# Side-chain edits in a minibinder against Nocardioides FliW

The target was the flagellar assembly factor FliW from Nocardioides, or possibly one domain of it. Its site combined nonpolar strand residues with surrounding loops and several charged side chains.

Target sequence: MSDLPVIEFVEPMLGFPQLHDFALVELDEAGVLCALRSLEEPQVRFLVTAPHAFFPGYEPEIDDSTVSELDITQVEEVLLLVVVNAGRSLAESSANLVAPVVLNTRTRRARQVILDDPSLTIAAPLVPA

Starting 89-residue minibinder: MSFEELIKKAVKDFLDEEDKEDYIIFALLLLLIYDAYIKLDGKDPEKNKERFKDALKELEEFLKKRPNLSESIKEFKENIKKEFEKKFQ

Backbone model:
């Protein structure tokens, strides 16, 4: 068995309303090197990273509707991922903090949420300038 | 060995002697290499070929200060160059 577990998006990623099933490609245990690969259109991949190590103050609140949709029963089930925009260099690479992906690792259900916090940016630098 | 397996091995080989901040930079550099590689078959192969070369150069600059790490991932560096040559002959 070489296939990764299927991640079901209960609401699709922005711009890709037809894509519902993804595999999470985890290239490291710390969650720095990850991708979401579409099973329906395998050429579609989103680079994602766990934001904790890069943005220690980034603790978005998950609203009750998302907790219900993803069947979250414990905080330990939650994996928070942010989309990485890989630039020409590390200095030009960024993460979208406005629209994280919330994944329940137990149920393998996920969705992208849009945060209503004006201090957040869609292009947060991954490394200091 | 697949490209993803090469990346996983390089990450695994890193953990012997390096600190956490160096790991994060190393992993991000591998992410840049990975992104450029998977896009070589896409719409703009020349742009992504240059991105791949740029990411490798940035990795080599990072490794200049870390000779033990550079030696421990020597096999990864050799295999990455082979995979690049296979894609572009």
């Amino acid at each position: 068995m070489s296939d990764l577990p299927v991640i079901e998006f209960v609401e699709p990623m922005l711009g890709f309303p037809q894509l519902h099933d993804f595999a999470l490609v985890e290239l490291d245990e710390a969650g720095v090197l990850c991708a979401l690969r579409s099973l329906e259109e395998p050429q579609v991949r989103f680079l994602v990273t766990a934001p904790h190590a890069f943005f220690p103050g980034y603790e978005p609140e998950i609203d009750d509707s998302t907790v219900s949709e993803l069947d979250i029963t414990q905080v330990e089930e939650v994996l928070l991922l942010v989309v990485v925009n890989a630039g020409r260099s590390l200095a030009e690479s960024s993460a979208n903090l406005v629209a994280p992906v919330v994944l329940n690792t137990r149920t393998r259900r996920a969705r992208q949420v849009i945060l209503d916090d004006p201090s957040l940016t869609i292009a947060a630098p991954l490394v200091p300038a | 060995m697949s490209f993803e397996e090469l990346i996983k091995k390089a990450v695994k080989d890193f953990l012997d002697e390096e600190d956490k901040e160096d790991y994060i930079i190393f992993a991000l550099l591998l992410l840049l290499i990975y992104d450029a590689y998977i896009k070589l078959d896409g719409k703009d192969p020349e742009k992504n070929k240059e991105r791949f070369k740029d990411a490798l150069k940035e990795l080599e600059e990072f490794l200049k200060k870390r000779p033990n790490l550079s030696e421990s991932i020597k096999e990864f560096k050799e295999n990455i160059k082979k995979e690049f040559e296979k894609k572009f002959q």

All structures and binding effects described here were computed, and none was measured experimentally.

Initially, binder helix 2 lay across target V32, L33, L47, F54, V84 and L90. Helix 1 met target L27, D28 and R45, while helix 3 reached target R88 through L90. Each trial edited the incumbent, the best design at that point, and was compared with it.

## 1. V11A+Y23F+L29P+P45K

Binder V11 and Y23 touched target D28, with Y23 also hydrogen-bonding to it and contacting target A30. Binder L29 met target L90, and P45 had no consistent partner. The calculation strongly disfavored the variant, which was discarded. No reliable binding arrangement emerged. Proline may have disrupted helix 2, and phenylalanine lacks tyrosine's hydrogen-bonding hydroxyl, but neither effect was isolated.

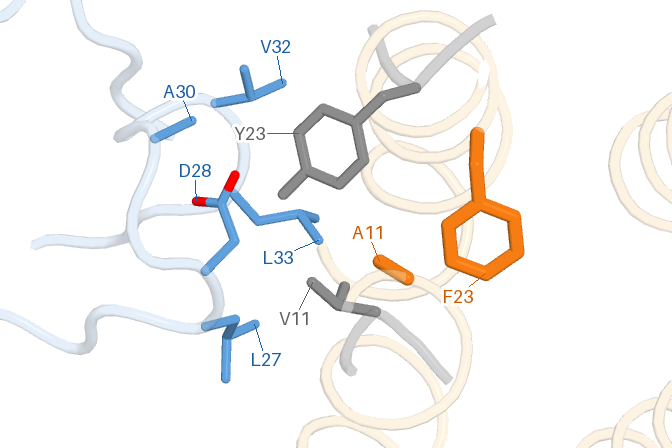
Y23F and V11A overlaid on the earlier pose near target D28 and A30, with old side chains gray, new ones orange and target residues blue. In every panel, a dashed line is a polar contact in that particular model; only those that persist from model to model count as bonds in the text.

## 2. L28F+L31A

In helix 2, binder L28 contacted target V32, F54, L90 and L126, while binder L31 contacted target L33, L47 and V84. The modelled interface deteriorated sharply, and both leucines stayed. F28 exchanged target V32 for T49, A31 no longer reached target V84, and neighboring binder residues lost contacts. Alanine probably left the central hydrophobic patch underfilled, while phenylalanine may have crowded position 28.

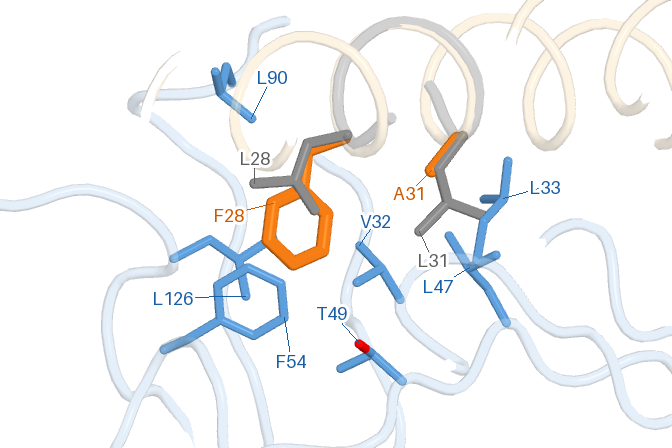
L28F and L31A with target V32, L33, L47, T49 and F54.

## 3. K8R+I24N

Binder K8 in helix 1 rested against target L27, and I24 in helix 2 against target F54. This pair was predicted to bind more tightly and entered the incumbent. Both contacts survived, and hydrogen bonds appeared from R8 to the backbone of target E26 and from N24 to that of target A53. Either bond could have helped anchor the interface edge.

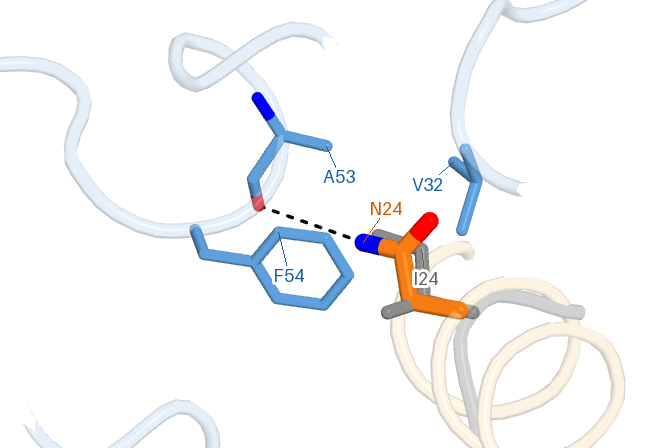
I24N beside target V32, A53 and F54.

## 4. E4I+L30K

In helix 1, binder E4 touched target L27 and formed a salt bridge with target R45; L30 in helix 2 met target L33. The edits were expected to reduce affinity greatly and were dropped. The binder shifted, with I4 against target V25 and K30 only grazing target L27. Losing an ion pair and placing a charge beside a nonpolar surface were both plausible costs.

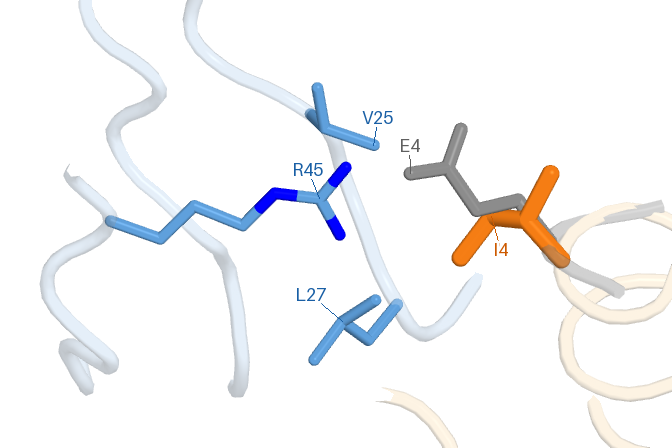
E4I with target V25, L27 and R45.

## 5. L32E+D54E+E58R

Binder L32 lay against target A86, S89 and L90. From helix 3, D54 paired with target R88, while E58 contacted target S89 and hydrogen-bonded to the L90 backbone. The variant ranked far worse, leaving the incumbent in place. It could not be positioned with confidence. Burying glutamate at position 32 may have been costly, and arginine at 58 could not replace a hydrogen-bond acceptor.

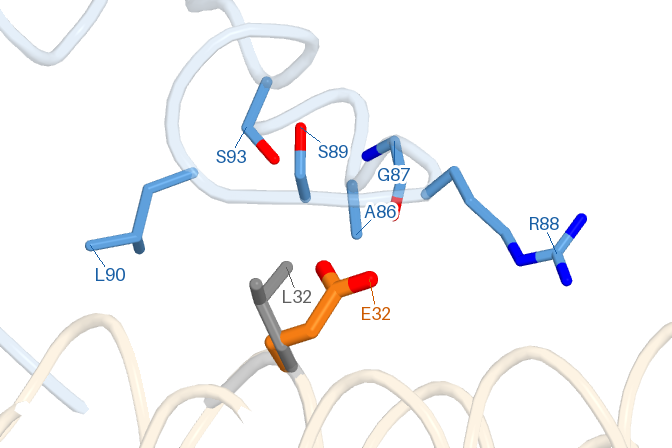
L32E overlaid on the earlier pose near target A86, S89 and L90.

## 6. L31F+R51K

Binder L31 sat on target L33, L47 and V84, and R51 in helix 3 skimmed target A86 through R88. The ranking was essentially unchanged, so neither edit was kept. F31 additionally reached target V32, and K51 hydrogen-bonded to the backbone of target A86. The patch appeared to accommodate an aromatic ring, although the added contacts brought no clear benefit.

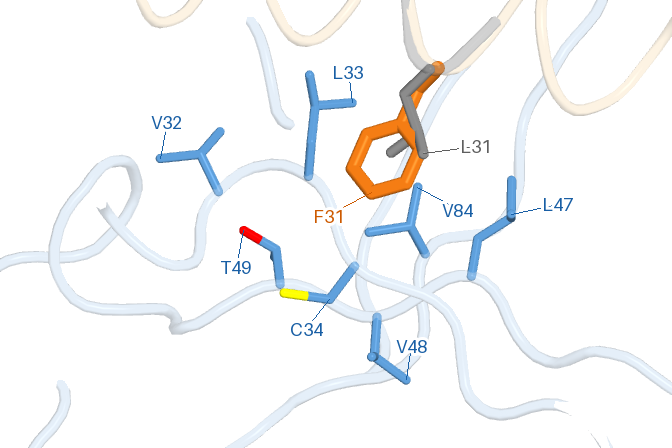
L31F among target V32, L33, L47 and V84.

## 7. R8L+A27L+I38L+D54S

Binder R8 engaged target E26 and L27, and D54 paired with target R88. In helix 2, A27 touched target V32 and L33, and I38 touched target R45. The combination was predicted to bind much more weakly and was set aside. Its placement was uncertain. Possible causes included removing the groups behind a hydrogen bond and a salt bridge, or adding bulk at binder position 27.

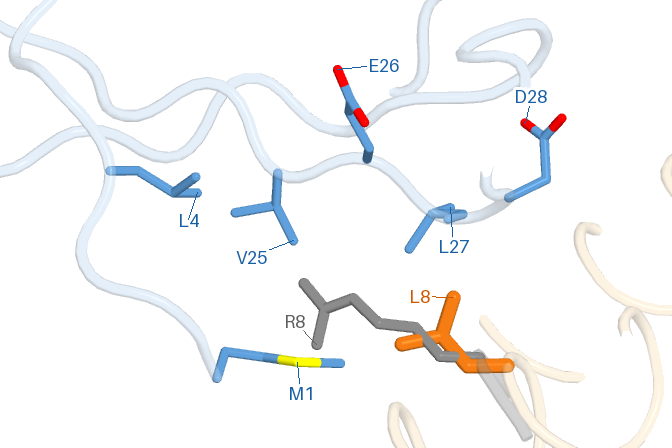
R8L near target V25, E26, L27 and D28.

## 8. V11A+L32M+I38A

Binder V11 contacted target D28, L32 met target A86, S89 and L90, and I38 leaned on target R45. The modelled interface improved, and all three edits were carried forward. A11 made only marginal contact, M32 retained target S89 and L90, and A38 still met target R45. Flexible methionine may have suited the loop, but the contacts did not explain the gain.

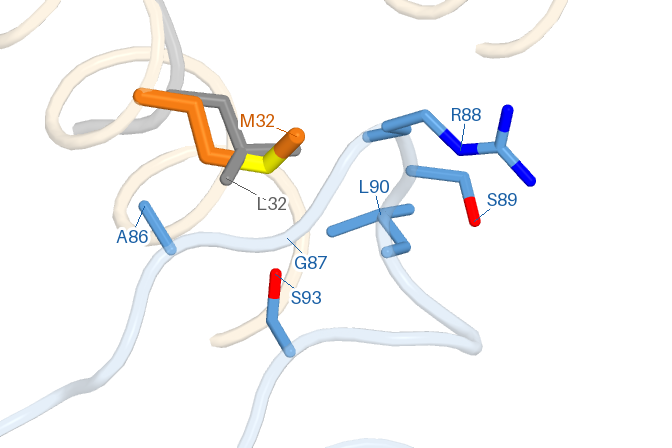
L32M alongside target A86, S89 and L90.

## 9. A27G+L31I+A38L+E58K

Binder A27 and L31 shared the patch around target L33, A38 touched target R45, and E58 bonded to the backbone of target L90. These edits were heavily disfavored by the calculation and were not retained. No dependable complex was obtained. Glycine could have destabilized helix 2, the branched replacements could have fitted poorly, or lysine could have removed the backbone hydrogen bond.

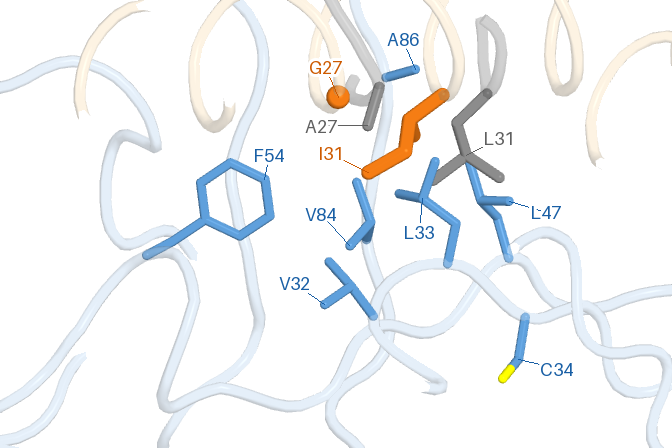
L31I and A27G with target V32, L33, L47 and V84.

## 10. L31F+D54E

Binder L31 contacted target L33, L47 and V84, while D54 now only brushed target R88. Predicted binding stayed about the same, and the incumbent stood. F31 extended to target V32 and T49, and the longer E54 formed a salt bridge with target R88. Both edits seemed tolerated, suggesting that D54E was not the main liability in trial 5.

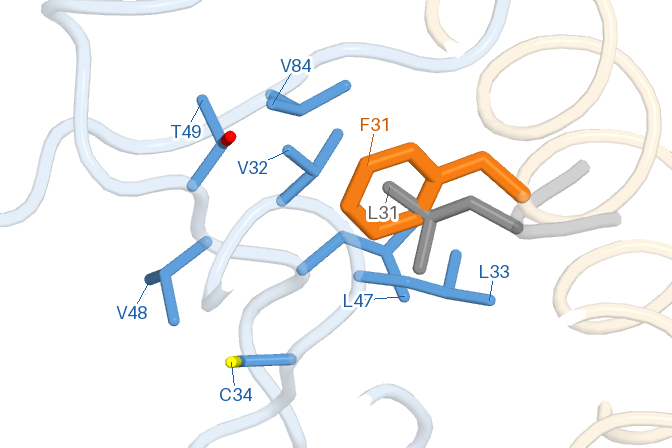
L31F facing target V32, L33, L47, T49 and V84.

## 11. E18Y+F88I

Neither binder E18, in a loop, nor F88, in helix 4, consistently touched the target. The variant ranked better and became the incumbent. The new residues also lacked steady target contacts, so direct interactions offered no explanation. An effect on the binder's own fold was possible.

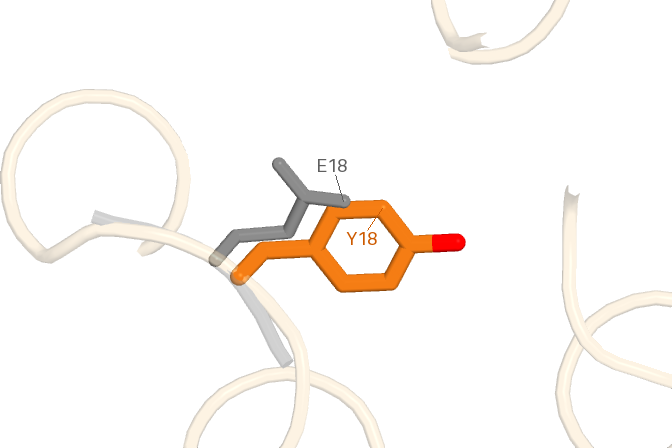
E18Y, with no target residue close enough to be drawn.

## 12. K12H+N24I+M32T+Y34E

Binder K12 in helix 1 grazed target E29, and N24 bonded to the backbone of target A53. Binder M32 met target S89 and L90, while Y34 covered target L27 and L47. A large reduction in affinity was expected, and the edits were discarded. H12 gained a hydrogen bond to target E29 and E34 a salt bridge to target R45. However, I24 lost the backbone bond, T32 scarcely reached the target, and the tyrosine packing disappeared. The new polar interactions apparently could not offset these losses.

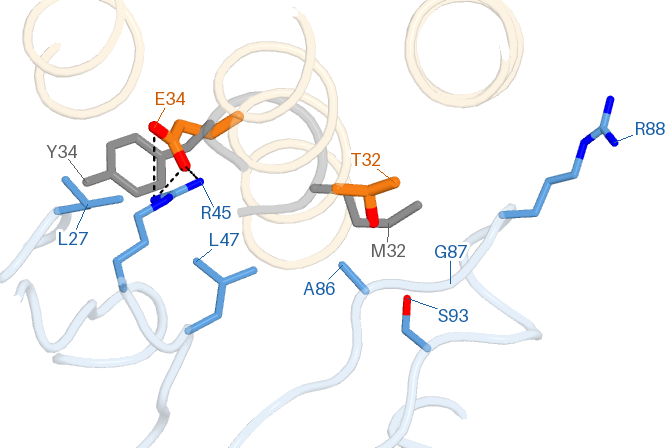
Y34E and M32T near target L27, R45, L47 and A86.

## 13. L28A+L31F+D54E+R66Q

Binder L28 touched target F54, L90 and L126, and L31 touched target L33, L47 and V84. Binder D54 paired with target R88, while R66, in a binder loop, had no steady partner. The calculation favored this set, and it was adopted. A28 kept target F54 and L126, F31 added target V32, V48 and T49, and E54 preserved the salt bridge. Binder E4 and Y34 gained polar interactions with target R45.

Because L31F+D54E had made little difference in trial 10, shrinking position 28 may have let the ring settle further. Contributions from R66Q or the edits of trial 11 could not be excluded.

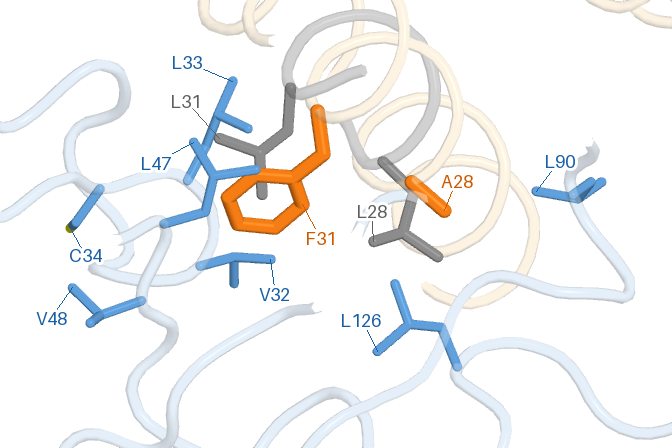
L31F and L28A with target V32, L33, L47, V48, L90 and L126.

## 14. E4H+R51Q

Binder E4 touched target L27 and formed salt bridges with target R37 and R45. Binder R51 bonded to the backbone of target A86 and lay against target R88. The variant was predicted to bind more weakly and was not kept. H4 retained only target L27, Q51 hardly met target R88, and binder E50 lost its salt bridge to that arginine. Loss of polar anchoring on either flank was a likely cause.

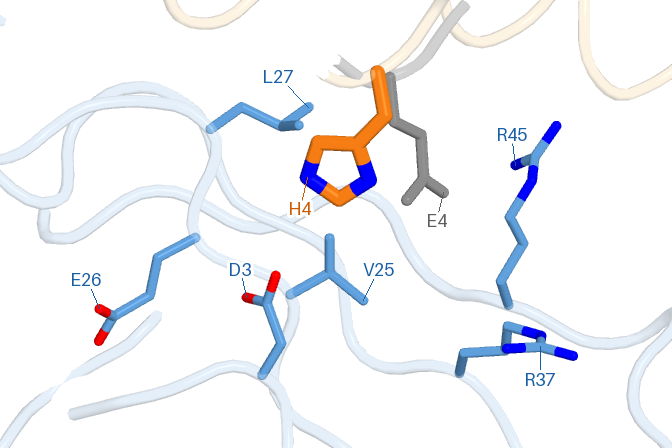
E4H beside target L27, R37 and R45.

## 15. A27W+F31H

Binder A27 lightly touched target V32, L33 and F54, while F31 spanned the central hydrophobic patch. The modelled interface deteriorated markedly, so the incumbent remained. W27 contacted target D28 and L33, H31 lost target V32, V48 and T49, and binder Y23 lost its packing. Tryptophan may have displaced that tyrosine, and the smaller, more polar histidine probably suited the patch less well.

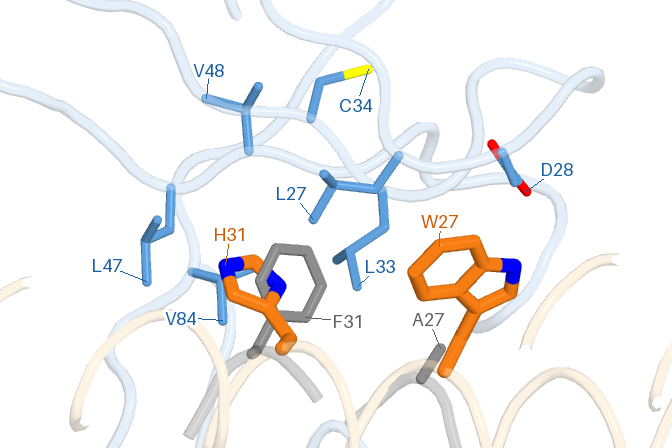
F31H and A27W among target D28, L33, L47 and V84.

## 16. E4K+Y23Q+M32W+E58D

Binder E4 paired with target R37 and R45, and Y23 hydrogen-bonded to target D28. Binder M32 and E58 both met target S89 and L90. This variant ranked much worse and was dropped. K4 lost the salt bridges, Q23 had no stable contact, W32 exchanged target L90 for R88, and D58 lost the backbone bond to target L90. Charge repulsion at position 4 and insufficient reach at 58 were among the plausible explanations.

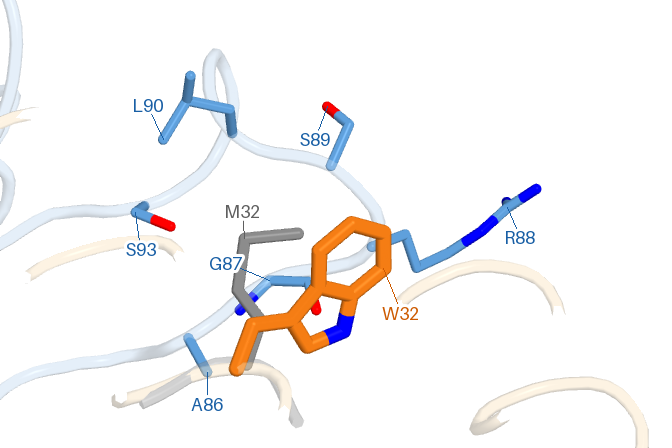
M32W next to target R88, S89 and L90.

## The final design and what the target favored

The best design came from trial 13 and ranked far better than the start. It carried K8R+V11A+E18Y+I24N+L28A+L31F+L32M+I38A+D54E+R66Q+F88I, and its interface was predicted with confidence.

Final sequence: MSFEELIRKAAKDFLDEYDKEDYNIFAALLFMIYDAYAKLDGKDPEKNKERFKEALKELEEFLKKQPNLSESIKEFKENIKKEFEKKIQ

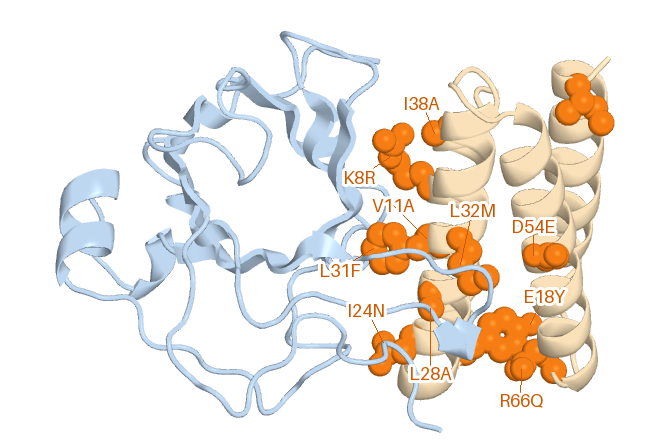
The final complex, with the target pale blue, the binder pale orange and side chains differing from the start as orange spheres.

The predictions favored a largely hydrophobic face on binder helix 2. Leucine or phenylalanine at 31 covered target L33, L47 and V84, with phenylalanine faring best alongside alanine at 28. Leucine or methionine at 32 met target L90, L30 met target L33, and Y34 lay over target L27 and L47.

Around this core, the calculation favored acidic binder residues facing arginines: E4 toward target R37 and R45, and aspartate or glutamate at 54 toward target R88. It also favored designs with hydrogen bonds from binder Y23 to target D28, and from binder R8, N24, R51 and E58 to the target backbone at E26, A53, A86 and L90, respectively.

Since edits always came in groups, individual preferences remained inferences. With that caveat, the predictions favored avoiding proline or glycine in helix 2, bulk at binder position 27, charge at 30, 32 or 34, small or polar residues at 31, and loss of glutamate at 4 or 58.